Minibinder design against a death domain-containing protein from Haloarculaceae

Target sequence: MDPLTPFDDDLIEQAAAEAGLDAVTLRERLVDHHDHAATTPGIDELVMEWRRFLPYEPLVERTADAYLLAVESSIWTEFGQQLSLSDTELRAIKSVHDAQARRVVDGSNFDGYDAMVLRR

Starting binder sequence: MPLSLEEKLQAMGRRILRRYSPKYDPLFRPLTPKEIAEIKKGPTAYSAYKIAYKIVERRIKEEERRRQ

Backbone model:
Amino acid sequence: MDPLTPFDDDLIEQAAAEAGLDAVTLRERLVDHHDHAATTPGIDELVMEWRRFLPYEPLVERTADAYLLAVESSIWTEFGQQLSLSDTELRAIKSVHDAQARRVVDGSNFDGYDAMVLRR
Amino acid sequence: MPLSLEEKLQAMGRRILRRYSPKYDPLFRPLTPKEIAEIKKGPTAYSAYKIAYKIVERRIKEEERRRQ
């Protein structure tokens, strides 16, 4: 299945335009984030471990296609560093995740955290 | 009563072993203080998990070598 299945195409196009990025590039960076999160052992196990390890509940919503997570901003910063993302690329990726999550659940579920959407 | 950080890391190690290879679950030994310190170098819950996974992976590869 396409790792971008949880994301609406119009949100990706809008974020790319706002960031001054080519939309194909932003799609590739979104896939890179997904693939990094899915490395050893996989997204289901990462989500389960975060639910057990973190001092708060990171799983905001589980849909047929996605986990919607509330994560500390440091987790996004670490992804950016490990993937060698520019600040512009990281902000664009985060904005797509946030916009998509807010189409599914009320934004108050993410107060104090950043949204992250992982394909299930 | 909530688990301490060390207790959480020990449980994480056992869960990783169980998922990596169920046949090795009876072989799990507690993570050593050095291994715990290595995991704590991870700045986030993401890196802590990845470091713990590599530690368990090393243990399994060593055990597989011994059985050959």
């Amino acid at each position: 299945m396409d790792p971008l299945t949880p994301f609406d195409d119009d949100l990706i196009e809008q974020a790319a335009a706002e960031a001054g990025l080519d939309a194909v590039t932003l799609r590739e960076r979104l896939v890179d984030h997904h693939d990094h999160a899915a490395t050893t052992p996989g997204i289901d196990e990462l989500v389960m471990e975060w639910r057990r390890f973190l001092p708060y509940e990171p799983l905001v919503e589980r849909t047929a296609d996605a986990y919607l997570l509330a994560v500390e901003s440091s987790i996004w910063t670490e992804f950016g560093q490990q993937l060698s993302l520019s600040d512009t690329e990281l902000r664009a990726i985060k904005s797509v995740h946030d916009a998509q999550a807010r189409r599914v659940v009320d934004g108050s579920n993410f107060d104090g955290y950043d949204a992250m959407v992982l394909r299930r | 009563m909530p688990l301490s950080l060390e207790e959480k890391l020990q449980a994480m190690g056992r869960r990783i072993l169980r998922r990596y290879s169920p046949k090795y679950d009876p072989l799990f030994r507690p993570l050593t203080p050095k291994e715990i310190a290595e995991i704590k170098k991870g700045p986030t819950a993401y890196s802590a998990y990845k470091i713990a996974y590599k530690i368990v992976e090393r243990r399994i590869k060593e055990e597989e070598r011994r059985r050959q």

All structures and outcomes described here are predictions from a structural model, and none has been verified by measurement.

The first design made the substitution K50Q in the binder's fourth helix, and it was predicted to bind the target better. The lysine had formed a hydrogen bond with T39 in a target loop, whereas the glutamine bonded to Q82 on a target helix. A neutral amide can both donate and accept hydrogen bonds, which may have made it the better partner here. Other contacts shifted too: binder S47 added a backbone hydrogen bond to target E78, and binder Y49 bonded to the backbone of target T40, while binder R19 lost its salt bridge to target E45 and binder Y46 lost a hydrogen bond to target H36. The gain therefore could not be assigned to one bond. This design became the template, the best so far and the basis for further substitutions.

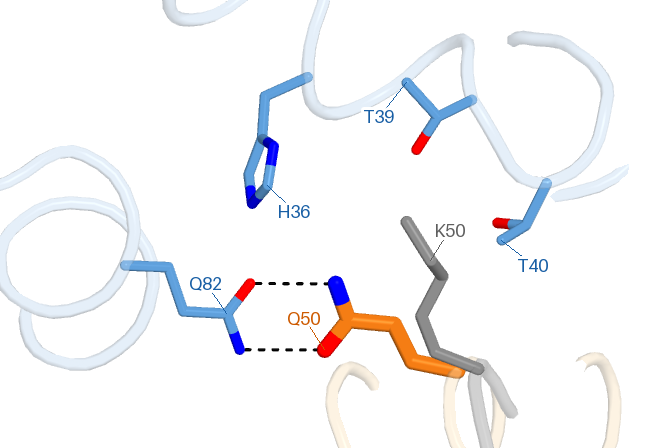
K50Q near target H36, T39, T40 and Q82, with the old side chain in gray, the new one in orange and target residues in blue. These views use one predicted model apiece and draw its polar contacts as dashes; the discussion ignores those that don't recur across predictions.

For the Y46W variant, also in helix 4, predicted binding improved. The tyrosine had rested against target H36, L46, W50 and F79 and bonded to the H36 backbone. Tryptophan gave up that bond but kept the packing, extended it to target A37 and E78, and formed a hydrogen bond with Q82. Binder A45 also gained a backbone hydrogen bond to target W50. The indole seemed well suited to this largely hydrophobic pocket, and Y46W joined K50Q in the template.

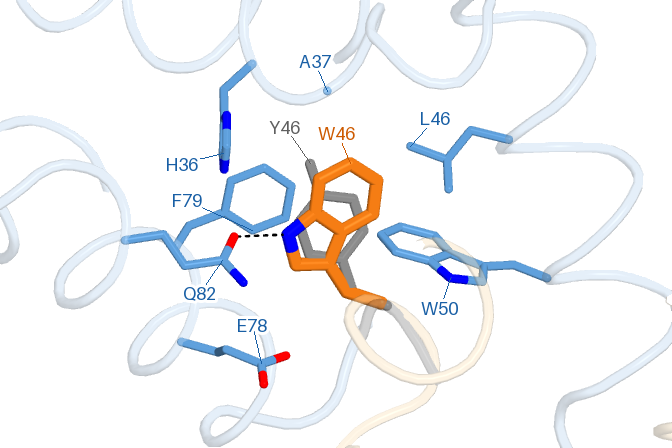
Y46W among target H36, A37, L46, W50, E78, F79 and Q82.

Modeled next was R15L in the binder's first helix, which appeared to impair binding severely. The arginine had made a salt bridge with target E49 while lying against target R52, despite their like charges. Leucine only packed against E49. New contacts from binder A11, M12 and R19 did not compensate, suggesting that the salt bridge was worth more than relief from the nearby positive charge. R15 was retained.

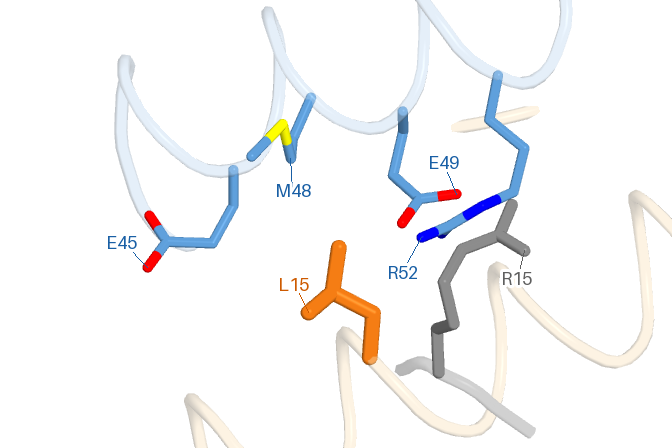
R15L beside target E45, M48, E49 and R52.

With Y49F in helix 4, the binder was expected to bind less well. Phenylalanine preserved the tyrosine's packing against target T40, L46 and E49 and also reached P41, but it had no hydroxyl to bond with the T40 backbone. That polar anchor was the likeliest loss, and the template kept its tyrosine.

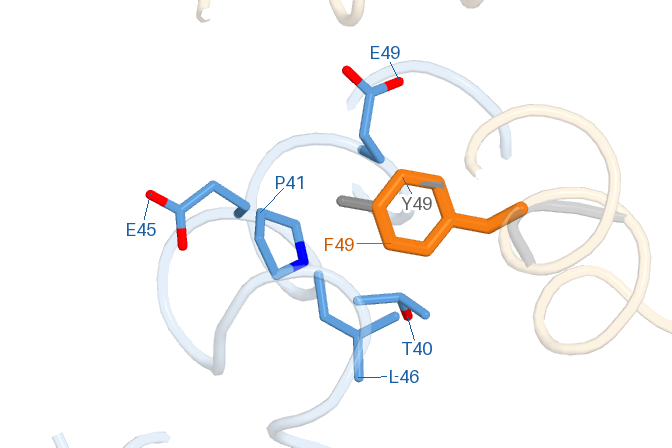
Y49F with target T40, P41, E45, L46 and E49.

For the A45L variant, computed binding deteriorated sharply. The alanine, at the start of helix 4, had sat against target F53 and L54 with its backbone hydrogen-bonded to target W50. Leucine touched all of these residues, but the hydrogen bond disappeared. The larger side chain probably kept the binder's backbone from settling close to the target, and it was not adopted.

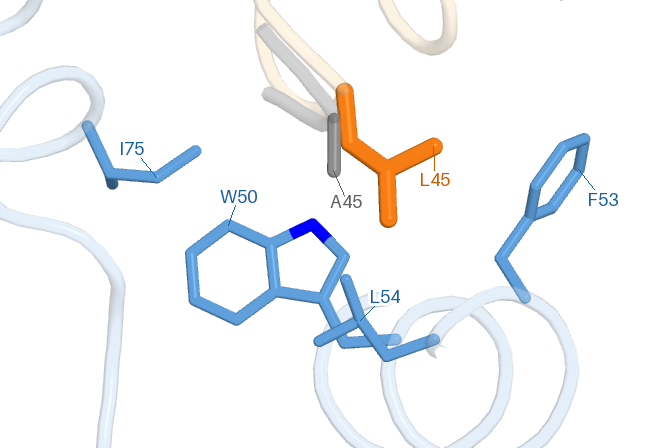
A45L next to target W50, F53, L54 and I75.

The next design modeled Y53Q, farther along helix 4, and it appeared to weaken binding. The tyrosine had covered T40 and P41 in the target loop. Glutamine replaced that packing with a hydrogen bond to the T40 backbone. Aromatic rings often stack well against proline, and the polar contact was apparently a poor exchange. The template was unchanged.

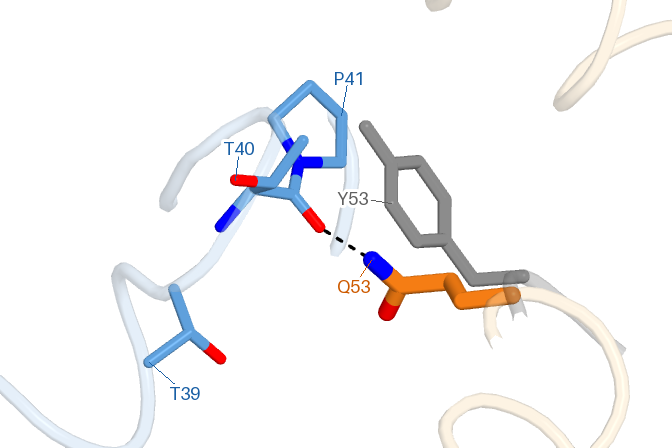
Y53Q at target T39, T40 and P41.

When Y53M was made instead, the binder was again predicted to bind worse. Methionine did maintain contact with target T40 and P41, and binder R19 reached P41 as well, although binder Y49 stopped packing on T40. Hydrophobic contact alone seemed insufficient, perhaps because a flexible chain covers the loop less effectively than a flat ring. Y53 stayed.

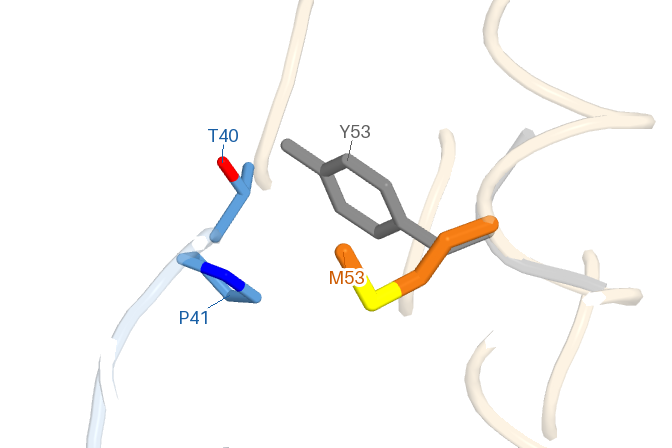
Y53M against target T40 and P41.

For the W46M variant, modeled binding declined. Methionine still touched target W50, E78 and F79, but lost the tryptophan's contacts with H36, A37 and L46 and its hydrogen bond to Q82. The backbone bond from binder A45 to target W50 also went. The slimmer side chain probably left part of the pocket empty, and the template kept W46.

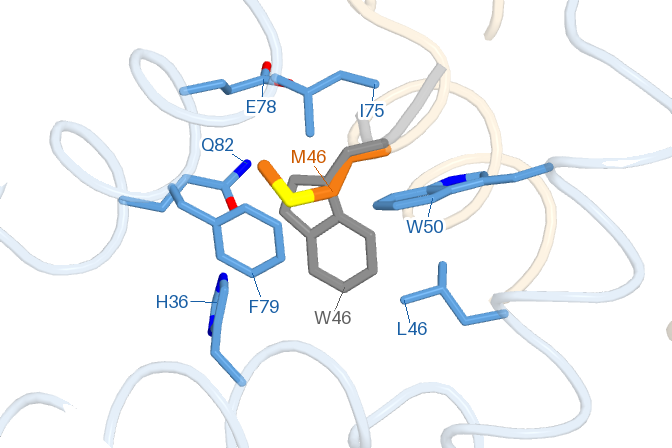
W46M among target H36, L46, W50, I75, E78, F79 and Q82.

Modeling A45G gave a large drop in predicted binding. Glycine preserved the backbone hydrogen bond to target W50 but had no methyl group to pack against F53 and L54. Binder A48 moved against target F53, while binder K8 lost a hydrogen bond to that residue's backbone. Glycine may also have destabilized the helix. Together with A45L, this suggested a site with room for a methyl group and a need for one, so alanine remained.

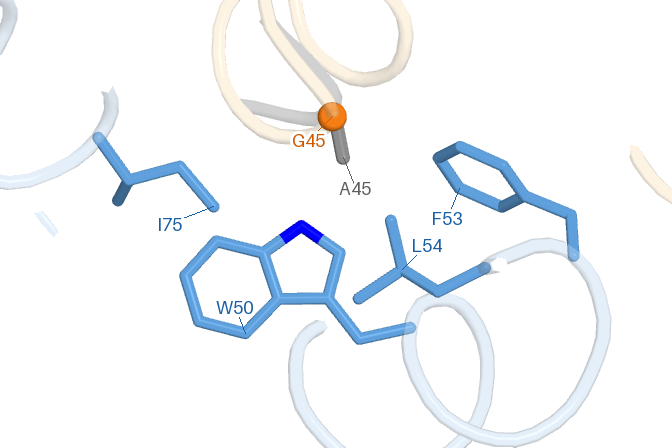
A45G next to target W50, F53, L54 and I75.

With R15W, the binder was expected to bind far worse. Tryptophan lay against target R52, an arrangement that can be favorable for an aromatic ring, but the salt bridge to target E49 was gone. Both hydrophobic replacements had removed this charge pair and both fared badly, supporting the inference that it mattered. The arginine was kept.

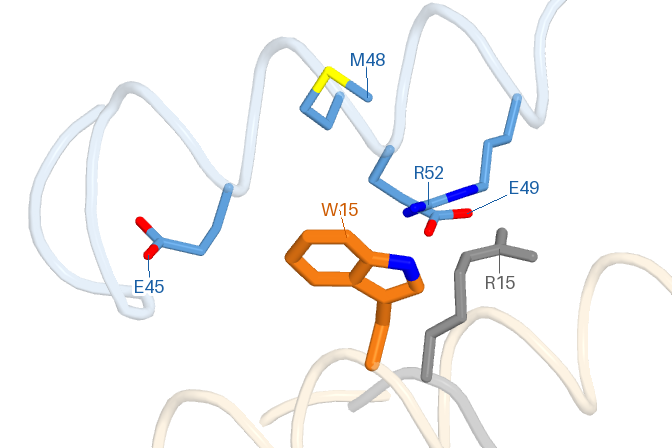
R15W beside target E45, M48, E49 and R52.

For the W46F variant, predicted binding stayed about the same. Phenylalanine retained the packing against target H36, A37, L46, W50 and F79, while giving up the E78 contact and the Q82 hydrogen bond. That bond therefore seemed dispensable. Tryptophan and phenylalanine both reached A37, unlike tyrosine and methionine, so the fit of the ring may have counted for more than its polar contacts. With no clear gain, the template kept W46.

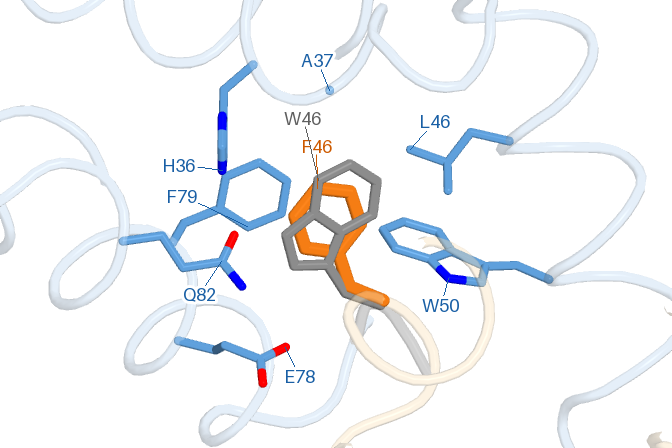
W46F among target H36, A37, L46, W50, E78, F79 and Q82.

The design that followed modeled Y49T, which appeared to impair binding. Threonine kept contact with target L46 and found a hydrogen bond to target W50, but no longer reached T40 or E49. Binder W46 picked up some packing on T40. A hydroxyl on a short side chain apparently could not replace one held out toward the loop by a ring, and the substitution was dropped.

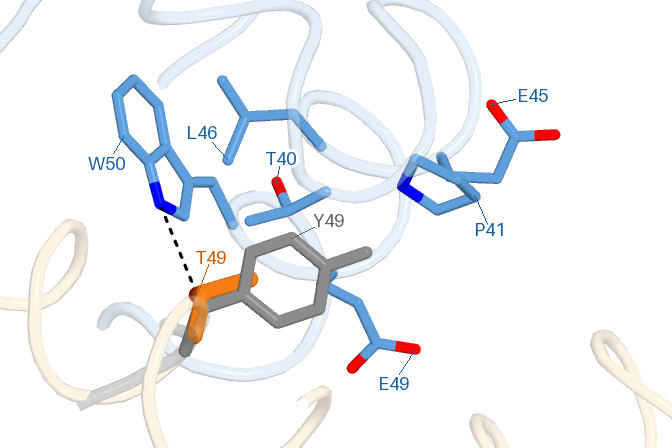
Y49T with target T40, P41, E45, L46, E49 and W50.

When Y49A was made, the binder was predicted to bind much more weakly. Alanine only grazed target L46, and the tyrosine's other contacts vanished, although binder W46 again met target T40. Phenylalanine and threonine had each kept some packing and suffered less, which suggested that both the tyrosine's bulk and its hydrogen bond contributed. Y49 remained in the template.

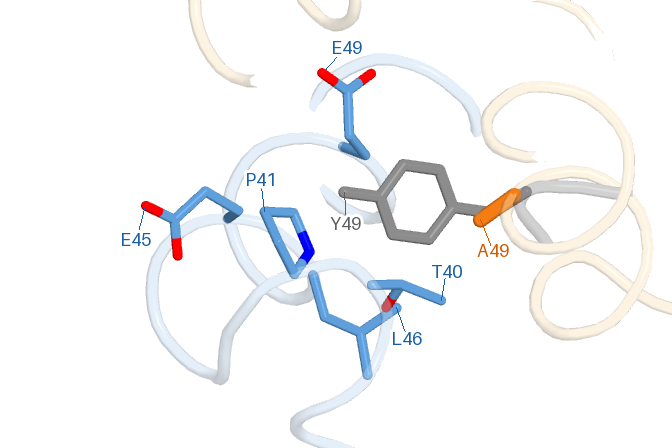
Y49A with target T40, P41, E45, L46 and E49.

For the A48I variant in helix 4, computed binding improved. The alanine had scarcely reached target F53, whereas isoleucine packed against it. Binder L9 drew back from F53 at the same time. The branched hydrophobic side chain probably filled spare room beside the target's ring, room that seemed absent at position 45. A48I was carried forward with K50Q and Y46W.

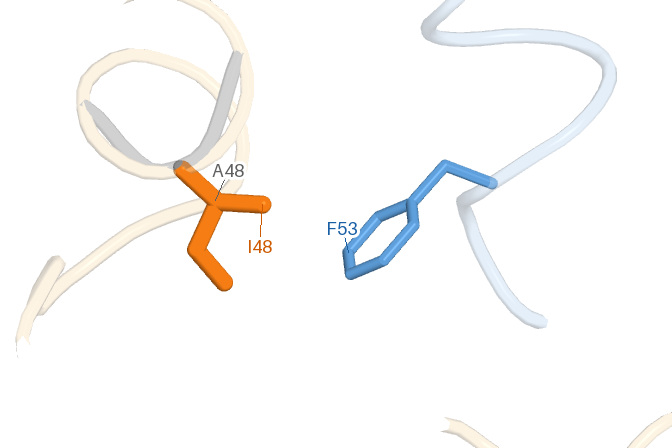
A48I beside target F53.

Y49F was then modeled on this updated template, and it appeared to reduce binding. The ring still lay against target T40, L46 and E49, but the hydrogen bond to the T40 backbone was missing. With the packing partners unchanged, this comparison pointed more directly to the hydroxyl, and tyrosine was retained.

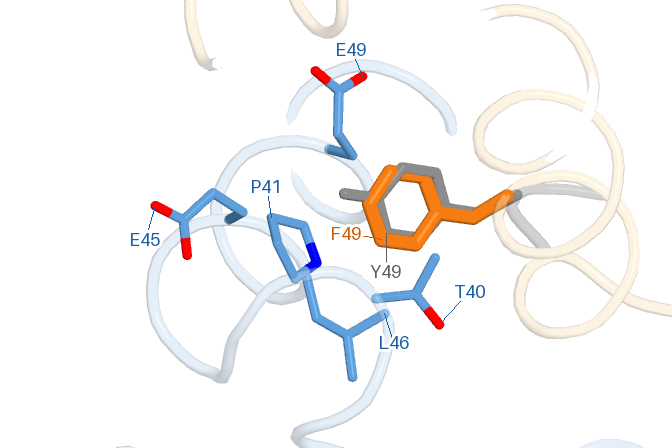
Y49F on the template containing A48I, with target T40, P41, E45, L46 and E49.

With L9Q in helix 1, the binder was expected to bind far less well. Both leucine and glutamine made only marginal contact with target F53, so the interface contacts did not explain the result. One possibility was that the leucine helped hold the binder's helices together, a role that a polar side chain would fill poorly. L9 was kept.

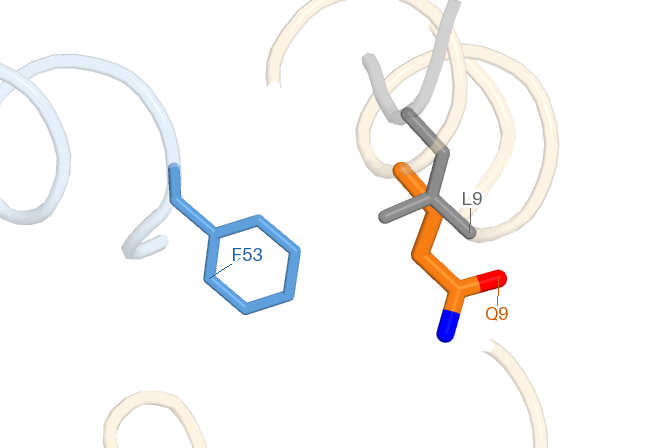
L9Q near target F53.

For the Y53R variant, predicted binding worsened. Arginine formed hydrogen bonds with target T39 and the T40 backbone and packed on T40, but left P41 uncovered. Binder Y20 gained contact with T40, while binder Y49 lost both its packing and its hydrogen bond there, and binder K8 lost its packing on target F53. As with glutamine, added hydrogen bonds did not seem to make up for the ring, and the substitution was set aside.

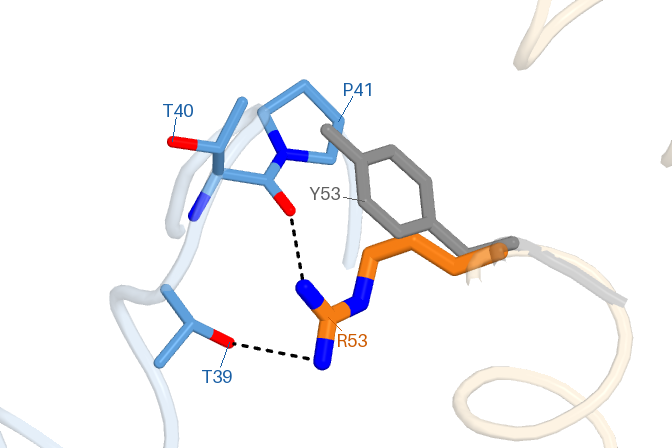
Y53R at target T39, T40 and P41.

The best design overall combined K50Q, Y46W and A48I. It was predicted to bind far better than the starting design, and its interface was modeled with confidence.

Final binder sequence: MPLSLEEKLQAMGRRILRRYSPKYDPLFRPLTPKEIAEIKKGPTAWSIYQIAYKIVERRIKEEERRRQ

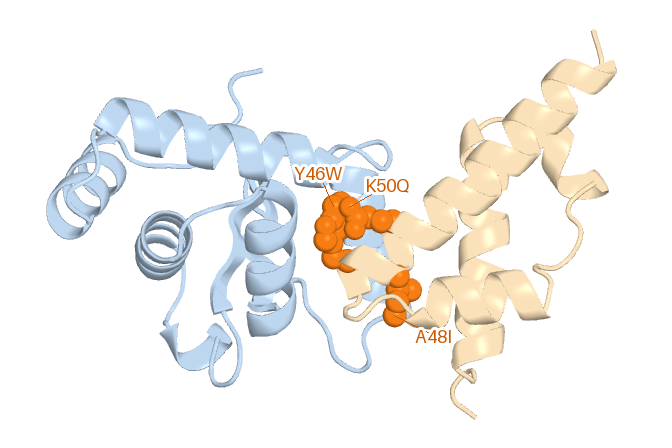
The final complex, with the target in pale blue, the binder in pale orange and the side chains that differ from the start as orange spheres.

The predictions favored an interface carried mainly by binder helix 4. Position 46 did best with tryptophan or phenylalanine in the pocket lined by target H36, A37, L46, W50 and F79. Around target F53, position 45 favored alanine, while position 48 benefited from the larger isoleucine. Tyrosine was preferred at 49, where it combined packing with a hydrogen bond to the target T40 backbone, and at 53, where it covered T40 and P41. Glutamine at 50, paired with target Q82, was favored over lysine. In helix 1, the predictions supported arginine at 15, opposite target E49, and leucine at 9 despite its slight contact. Binder L5, K8 and M12 on target F53, R19 on E45 and E49, and P43, T44 and S47 around E78 also belonged to the modeled interface, but were never varied. The changes to avoid, on these predictions, were enlarging or removing the side chain at 45, replacing the aromatic rings at 46, 49 or 53 with nonaromatic residues, deleting the hydroxyl at 49, trading the charge at 15 for hydrophobic bulk, and making position 9 polar.